The target is a flavin reductase from Pseudomonadota: MTRQILSFETGPVDPRELRTALGRFATGVTVITTRGPDGKREGLTANSFSALSLDPPLVLWSIKTSAASLPTFRAARAFAIHVLAHDQADLSHRFATPAQDKFAGLAVRDGLDGLPMLEGTLATFECALAQDVEGGDHRILVGRVRRASYGEGAPLLFSAGRYGVATPLPRDVDASSDLASLWDGLA

The starting design is a 65-residue minibinder: GLYDAADEDEFFDNLEFAGAYMHFLYENGKDPEEYAEEVLEEIEDEDQREEAKEYFEEVLEEIEQ

Modelled complex:
Amino acid sequence: MTRQILSFETGPVDPRELRTALGRFATGVTVITTRGPDGKREGLTANSFSALSLDPPLVLWSIKTSAASLPTFRAARAFAIHVLAHDQADLSHRFATPAQDKFAGLAVRDGLDGLPMLEGTLATFECALAQDVEGGDHRILVGRVRRASYGEGAPLLFSAGRYGVATPLPRDVDASSDLASLWDGLA
Amino acid sequence: GLYDAADEDEFFDNLEFAGAYMHFLYENGKDPEEYAEEVLEEIEDEDQREEAKEYFEEVLEEIEQ
Repeated sequence: MTRQILSFETGPVDPRELRTALGRFATGVTVITTRGPDGKREGLTANSFSALSLDPPLVLWSIKTSAASLPTFRAARAFAIHVLAHDQADLSHRFATPAQDKFAGLAVRDGLDGLPMLEGTLATFECALAQDVEGGDHRILVGRVRRASYGEGAPLLFSAGRYGVATPLPRDVDASSDLASLWDGLA
Repeated sequence: GLYDAADEDEFFDNLEFAGAYMHFLYENGKDPEEYAEEVLEEIEDEDQREEAKEYFEEVLEEIEQ
């Protein structure tokens, strides 16, 4: 198998090649919500979520500098991160697609600061905006976690342009233990 | 909603999620081409629509393999 090598020092690189390389790193999928001072709800799907610190409790994600929703996230100074469960590709799609009201028809409750909270997700982080850091064509938004929740389940994964599910690595079994349990006289 | 020039980079990120959703639809017995046509109707900028169309055609070819 031939490895592809991209050099950003010797000329322009096709952005699709960099996106391909980045896609080799599997992520979870999140929906990130906020409510602006005018009461307008915003939400978008993102796969840039990362843990940052346990003490203080910090997380981060990034948003394009040109995003229409960035001013709302800044003005709200708060946001909620929802880690999607394996069966929530439709929710991911909904918040990745333009619409007049992405929340229409959803069961949504108010969290801290009136943040829109989505149901059925694997985990949530309700945050105050702690930092807004330049990162090239993105802003890194650091959240100080005020409240978190989690439940049982498996995450929705995103890798190489595909949604996926996690499968644990196969576990080795002791062959002698297996043979012992297969004895006719044991049962 | 409609994509505009201010959302161009956001559109590229959303385009990959749209492609992933097309694969998901196909795997669940639904029509990814119909979905792609619906997304393309939401894109008013002709250059962005053509770029999205080319991408969706590549995804449809992948699905057929």

The binder meets the target mainly through its first helix. Binder F17 sits among target T45, N47, A96, F158 and Y163, while binder A20 lies against target F158, R162 and Y163, and binder Y21 against target D90, H93 and Y163. Around this center, acidic binder residues form salt bridges with target R19, K64 and R162. The binder's N-terminal loop reaches target P98, and its second helix touches target H93.

All structures and binding effects described here are computed, and none is measured. Each candidate is made from, and compared with, the best design so far, called the parent sequence.

## Candidate 1: positions 3, 7 and 20

Y3->L/D7->I/A20->L is predicted to bind worse. In the parent sequence, Y3 rests on target P98, D7 grazes target A68, and A20 fits against target F158, R162 and Y163. The candidate cannot be placed reliably, so its contacts are unknown. Leucine may be too bulky at position 20, but the loop swaps could also contribute.

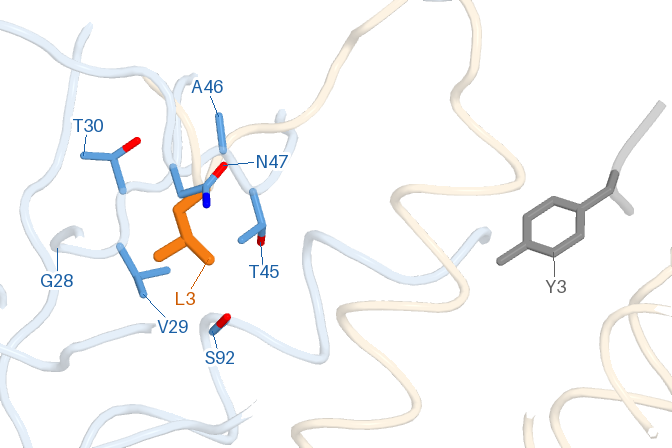
Y3->L is overlaid on the parent sequence's pose near target V29, T45 and N47, with the old side chain gray, the new one orange and target residues blue. The close-ups each come from a single predicted structure, whose polar contacts are dashed; the discussion ignores those that don't recur across predictions.

## Candidate 2: position 23

H23->D is predicted to be harmless but brings no gain, so it is not kept. Histidine lies against target R162 and hydrogen-bonds to it; aspartate keeps the contact without the bond. Either the bond matters little or the attraction of opposite charges makes up for it.

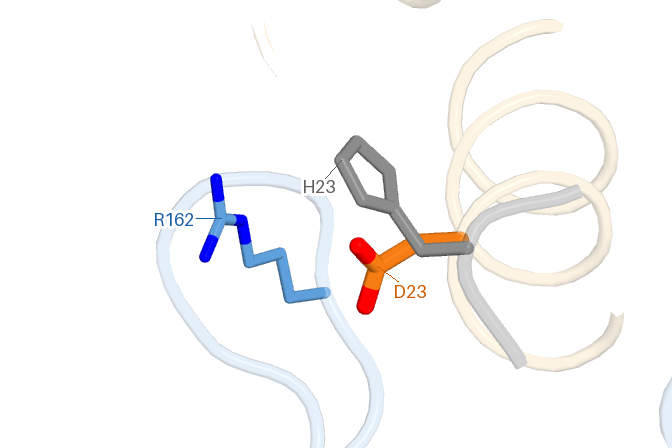
H23->D is shown beside target R162.

## Candidate 3: positions 3 and 16

Y3->V/E16->R is expected to leave affinity about the same. Valine gives up the contact with target P98. The new arginine trades a salt bridge to target R19 for packing on target F158. Binder F12 also settles against target R19, while binder D13 stops packing on target K64. Gains and losses may cancel, and the parent sequence stands.

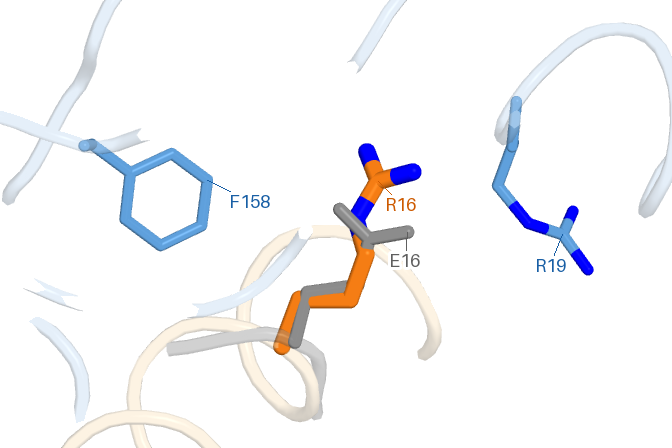
E16->R is shown with target R19 and F158.

## Candidate 4: positions 3, 13 and 58

With Y3->Q/D13->L/E58->R, predicted binding hardly changes, and nothing is carried forward. Position 3 lets go of target P98, position 13 loses its salt bridge to target K64, and binder R58 brings a like charge near target R16. Each looks unfavorable, so these peripheral interactions probably count for little in this pose.

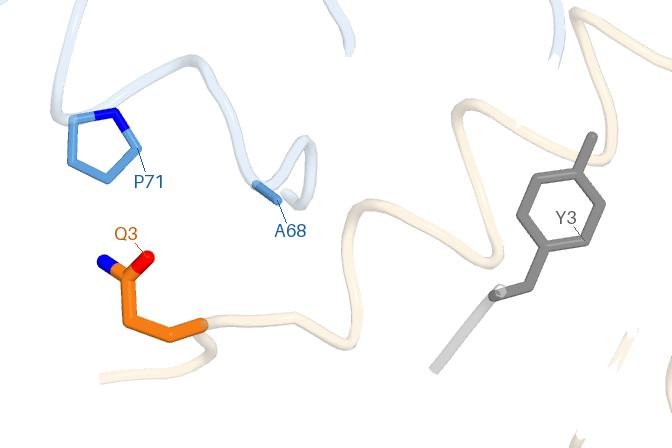
Y3->Q appears near target A68 and P71, with the old binder overlaid on the new pose.

## Candidate 5: positions 6, 9 and 58

A6->M/D9->K/E58->P is predicted to be neutral and is set aside. Positions 6 and 58 lose only glancing contacts with target S66 and R16, respectively. Binder K9 lies along target K64, which the aspartate only brushed, and binder N14 stops packing on target A96.

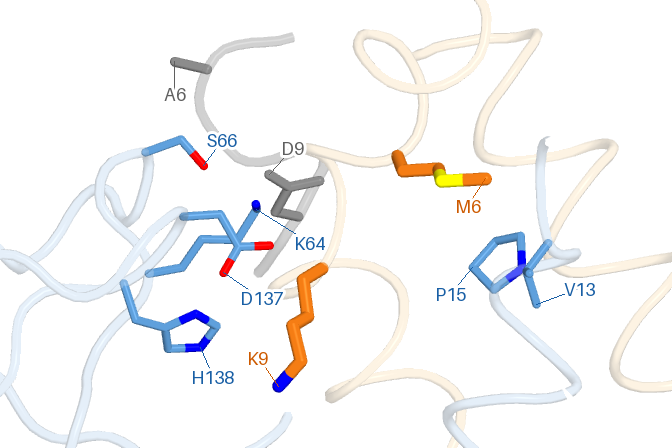
D9->K and A6->M are shown with target residues including P15, K64, S66 and D137.

## Candidate 6: position 35

Y35->S is expected to enhance affinity greatly and gives a new parent sequence. Tyrosine packs and hydrogen-bonds with target H93, whereas serine scarcely reaches it. The binder shifts: its E10 hydrogen-bonds to target S66, its F12 meets target R19, and its V39 meets target T97, while packing on target A67 and K64 is lost. The benefit plausibly comes from this repositioning, since serine itself offers little contact.

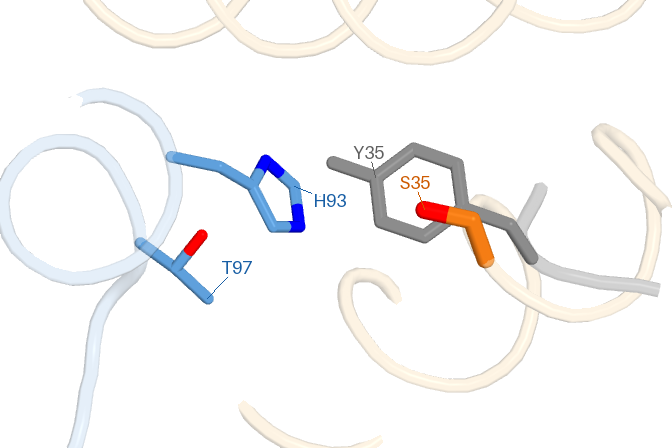
Y35->S is shown with target H93 and T97.

## Candidate 7: positions 14, 17 and 21

N14->R/F17->W/Y21->W is predicted to bind better, and all three swaps are kept. Asparagine only skims target A96, but the longer arginine rests on target P98. Binder W17 fills much the same pocket as phenylalanine and extends to target V29. Binder W21 stays against target A89, D90 and H93, leaves target Y163, and hydrogen-bonds to H93 instead of D90. The binder's second helix loses packing on target T97 and P98. Larger rings may fill the site more fully, though no swap can be credited alone.

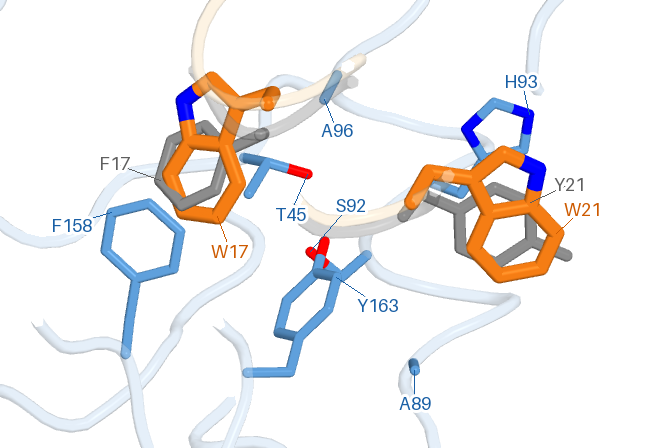
F17->W and Y21->W are shown among target T45, A89, H93, A96, F158 and Y163.

## Candidate 8: positions 11 and 35

F11->L/S35->Y is predicted to be helpful and becomes the parent sequence. Position 11 has no lasting target contact before or after, while the restored tyrosine again leans on target H93. Removing this tyrosine was favorable earlier, so its value may depend on the surroundings, which now include binder W21 at the same histidine. Alternatively, binder L11 may help indirectly.

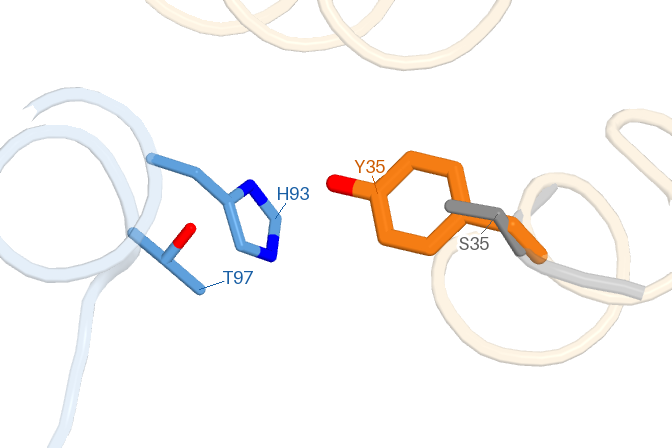
S35->Y is shown with target H93 and T97.

## Candidate 9: positions 2, 9 and 16

L2->R/D9->G/E16->S is expected to reduce affinity. Binder R2 gains packing and a hydrogen bond to the backbone of target P98. However, target R19 loses both its backbone hydrogen bond with binder D9 and its salt bridge with binder E16, and the bond from binder H23 to target R162 disappears. These losses, perhaps with glycine loosening the helix, seem to outweigh removing a like charge near target D137.

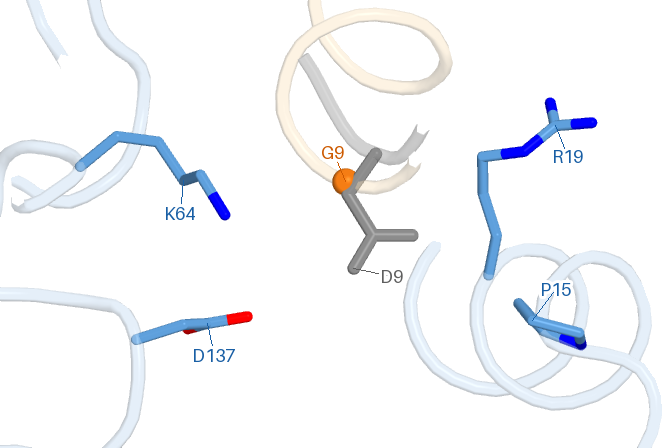
D9->G is shown with target P15, R19, K64 and D137.

## Candidate 10: positions 10 and 17

E10->K/W17->Y is predicted to bind far worse. Tyrosine hydrogen-bonds to the backbone of target N47 but lacks tryptophan's packing on target V29, A46, N47 and Y163. Lysine bonds to the backbone of target S66 and leaves target K64, and binder H23 loses its bond to target R162. A less completely filled pocket is a likely cause, although the charge reversal may share the blame.

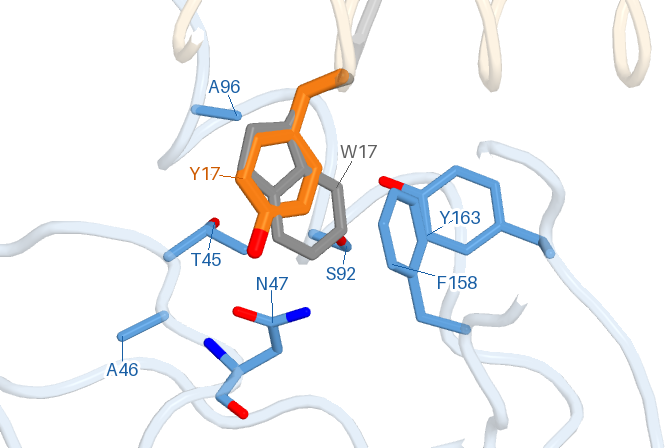
W17->Y is shown among target T45, A46, N47, A96, F158 and Y163.

## Candidate 11: positions 12 and 42

No real change in affinity is expected from F12->L/E42->Q, so the parent sequence stays. Leucine lies against target R16 and R19 as phenylalanine does, suggesting that a ring is not essential there. Neither residue at position 42 engages the target steadily. Elsewhere, binder Y3 gains target T97 and binder W17 loses target A46.

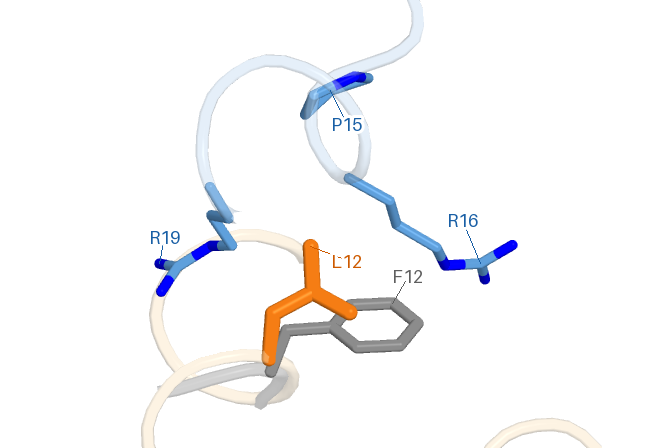
F12->L is shown with target P15, R16 and R19.

## Candidate 12: positions 7, 12 and 21

D7->H/F12->D/W21->L is predicted to be very harmful. Aspartate loses contact with target R16 and R19 despite its complementary charge, suggesting that position 12 needs nonpolar surface to lay against these arginines. Leucine keeps target H93 and gains Y163 but abandons A89 and D90, while binder H7 meets target A68. The pose also shifts, moving binder Y3 from target P98 to R19 and N47, so the damage is hard to apportion.

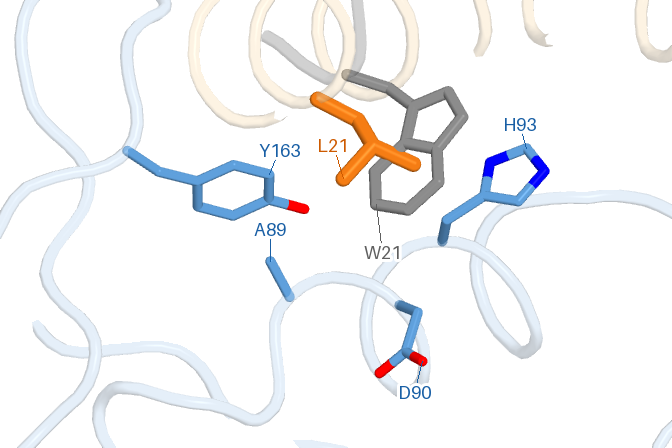
W21->L is shown with target A89, D90, H93 and Y163.

## Candidate 13: positions 3, 24 and 51

Y3->W/F24->Y/E51->L is expected to enhance affinity, and all three swaps enter the parent sequence. Tryptophan covers target T97 as well as P98. Position 24 remains on target A89, position 51 still has no steady partner on the target, and binder E16 slips off target F158. The broader ring on the target loop is the most visible gain, but its effect is not isolated.

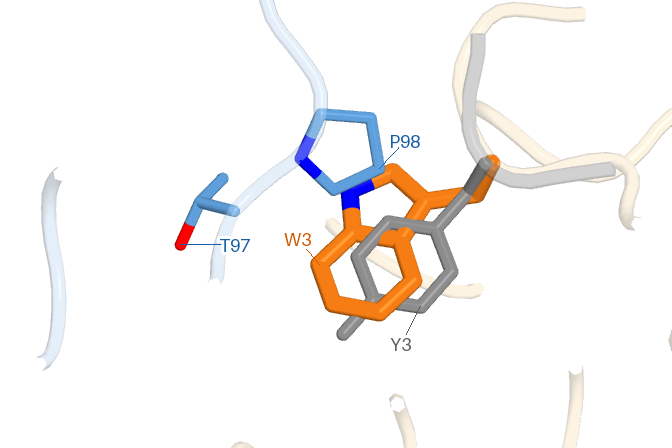
Y3->W is shown with target T97 and P98.

## Candidate 14: position 12

F12->Y is predicted to be harmless, without a gain to carry forward. Both rings rest on target R16 and R19, and the added hydroxyl appears to contribute little.

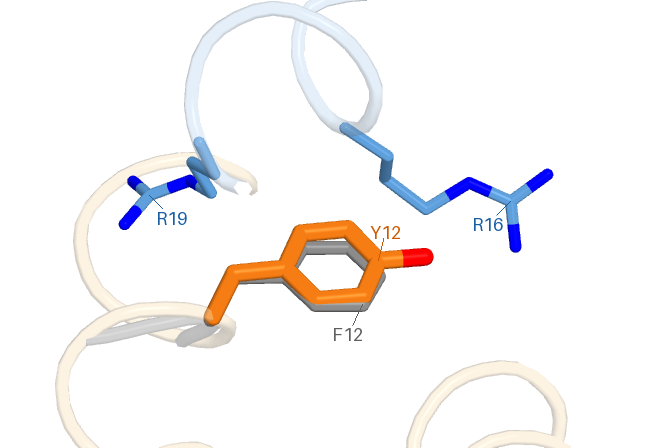
F12->Y is shown beside target R16 and R19.

## Candidate 15: positions 10 and 20

E10->Q/A20->G is predicted to bind about as well as the parent sequence, which is retained. Glutamine stays on target K64 but loses the hydrogen bond to target S66. Glycine gives up alanine's packing on target F158, R162 and Y163 and forms a backbone-to-backbone hydrogen bond with target G161, which may compensate. Binder H23 also loses its bond to target R162, so that loss alone is unlikely to explain the earlier setbacks.

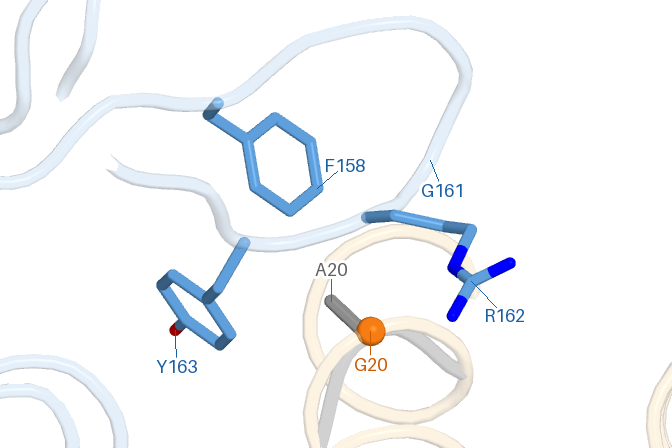
A20->G is shown with target F158, G161, R162 and Y163.

## Candidate 16: positions 2, 20 and 21

L2->W/A20->L/W21->L is expected to reduce affinity sharply. In the parent sequence, L2 touches target P98 and A99, A20 sits against target F158, R162 and Y163, and W21 hydrogen-bonds to target H93. No trustworthy pose emerges to show what replaces these contacts. Both leucine swaps have appeared in other unfavorable candidates, which suggests crowding at 20 and poor filling at 21, though neither is tested alone.

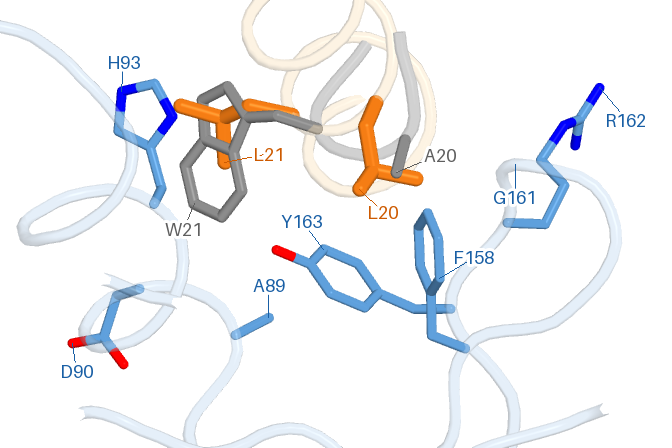
A20->L and W21->L are shown with target A89, D90, H93, F158, R162 and Y163.

## Candidate 17: positions 3, 12 and 58

Much worse binding is predicted for W3->R/F12->I/E58->D. Arginine keeps target P98 but loses T97, isoleucine keeps target R19 but loses R16, and aspartate loses a faint contact with target R16. Target R162 gains a salt bridge with binder E62 and loses its hydrogen bond with binder H23. Thinner packing may contribute, but positions 3 and 12 tolerate other swaps, and the contacts do not fully explain so large a drop.

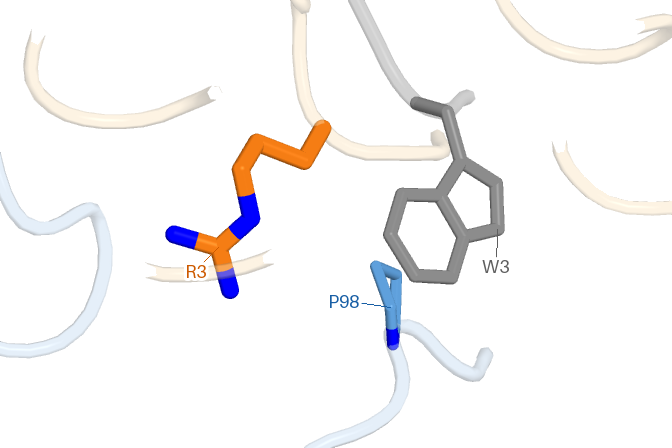
W3->R appears beside target P98, with the old binder overlaid on the new pose.

## The resulting design

Candidate 13 is the best overall and is predicted to bind far better than the start, with a confidently modelled interface. Its sequence is: GLWDAADEDELFDRLEWAGAWMHYLYENGKDPEEYAEEVLEEIEDEDQRELAKEYFEEVLEEIEQ

It carries Y3->W/F11->L/N14->R/F17->W/Y21->W/F24->Y/E51->L, with position 35 back at its original tyrosine.

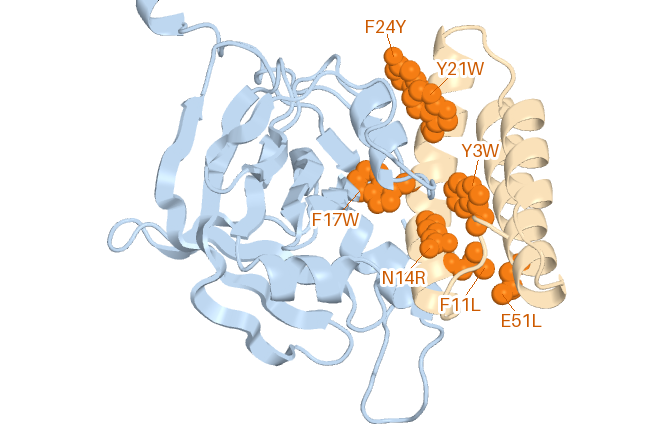
The final complex shows the target in pale blue and the binder in pale orange, with side chains that differ from the start as orange spheres.

Against this target, the predictions favor a helix with two large aromatic residues and a small one between them. Tryptophan at binder position 17 fills the pocket lined by target V29, T45, A46, N47, A96, F158 and Y163. Tryptophan at 21 covers target A89, D90 and H93, and alanine or glycine fits at 20.

Around that core, they favor a broad ring at binder position 3 on target T97 and P98, and phenylalanine, tyrosine or leucine at 12 against target R16 and R19. In the best design, acidic binder residues 13 and 16 pair with target R19, binder R14 rests on target P98, and binder Y24 on target A89. Position 35 appears to depend on context and is worth revisiting whenever its neighbors change.

The predictions argue against leucine at 20 or 21, tyrosine at 17, aspartate at 12, trimming the packing at 3 and 12 together, and removing several partners of target R19 at once. Each of these cautions comes from combined swaps, so the share of any single residue remains an inference.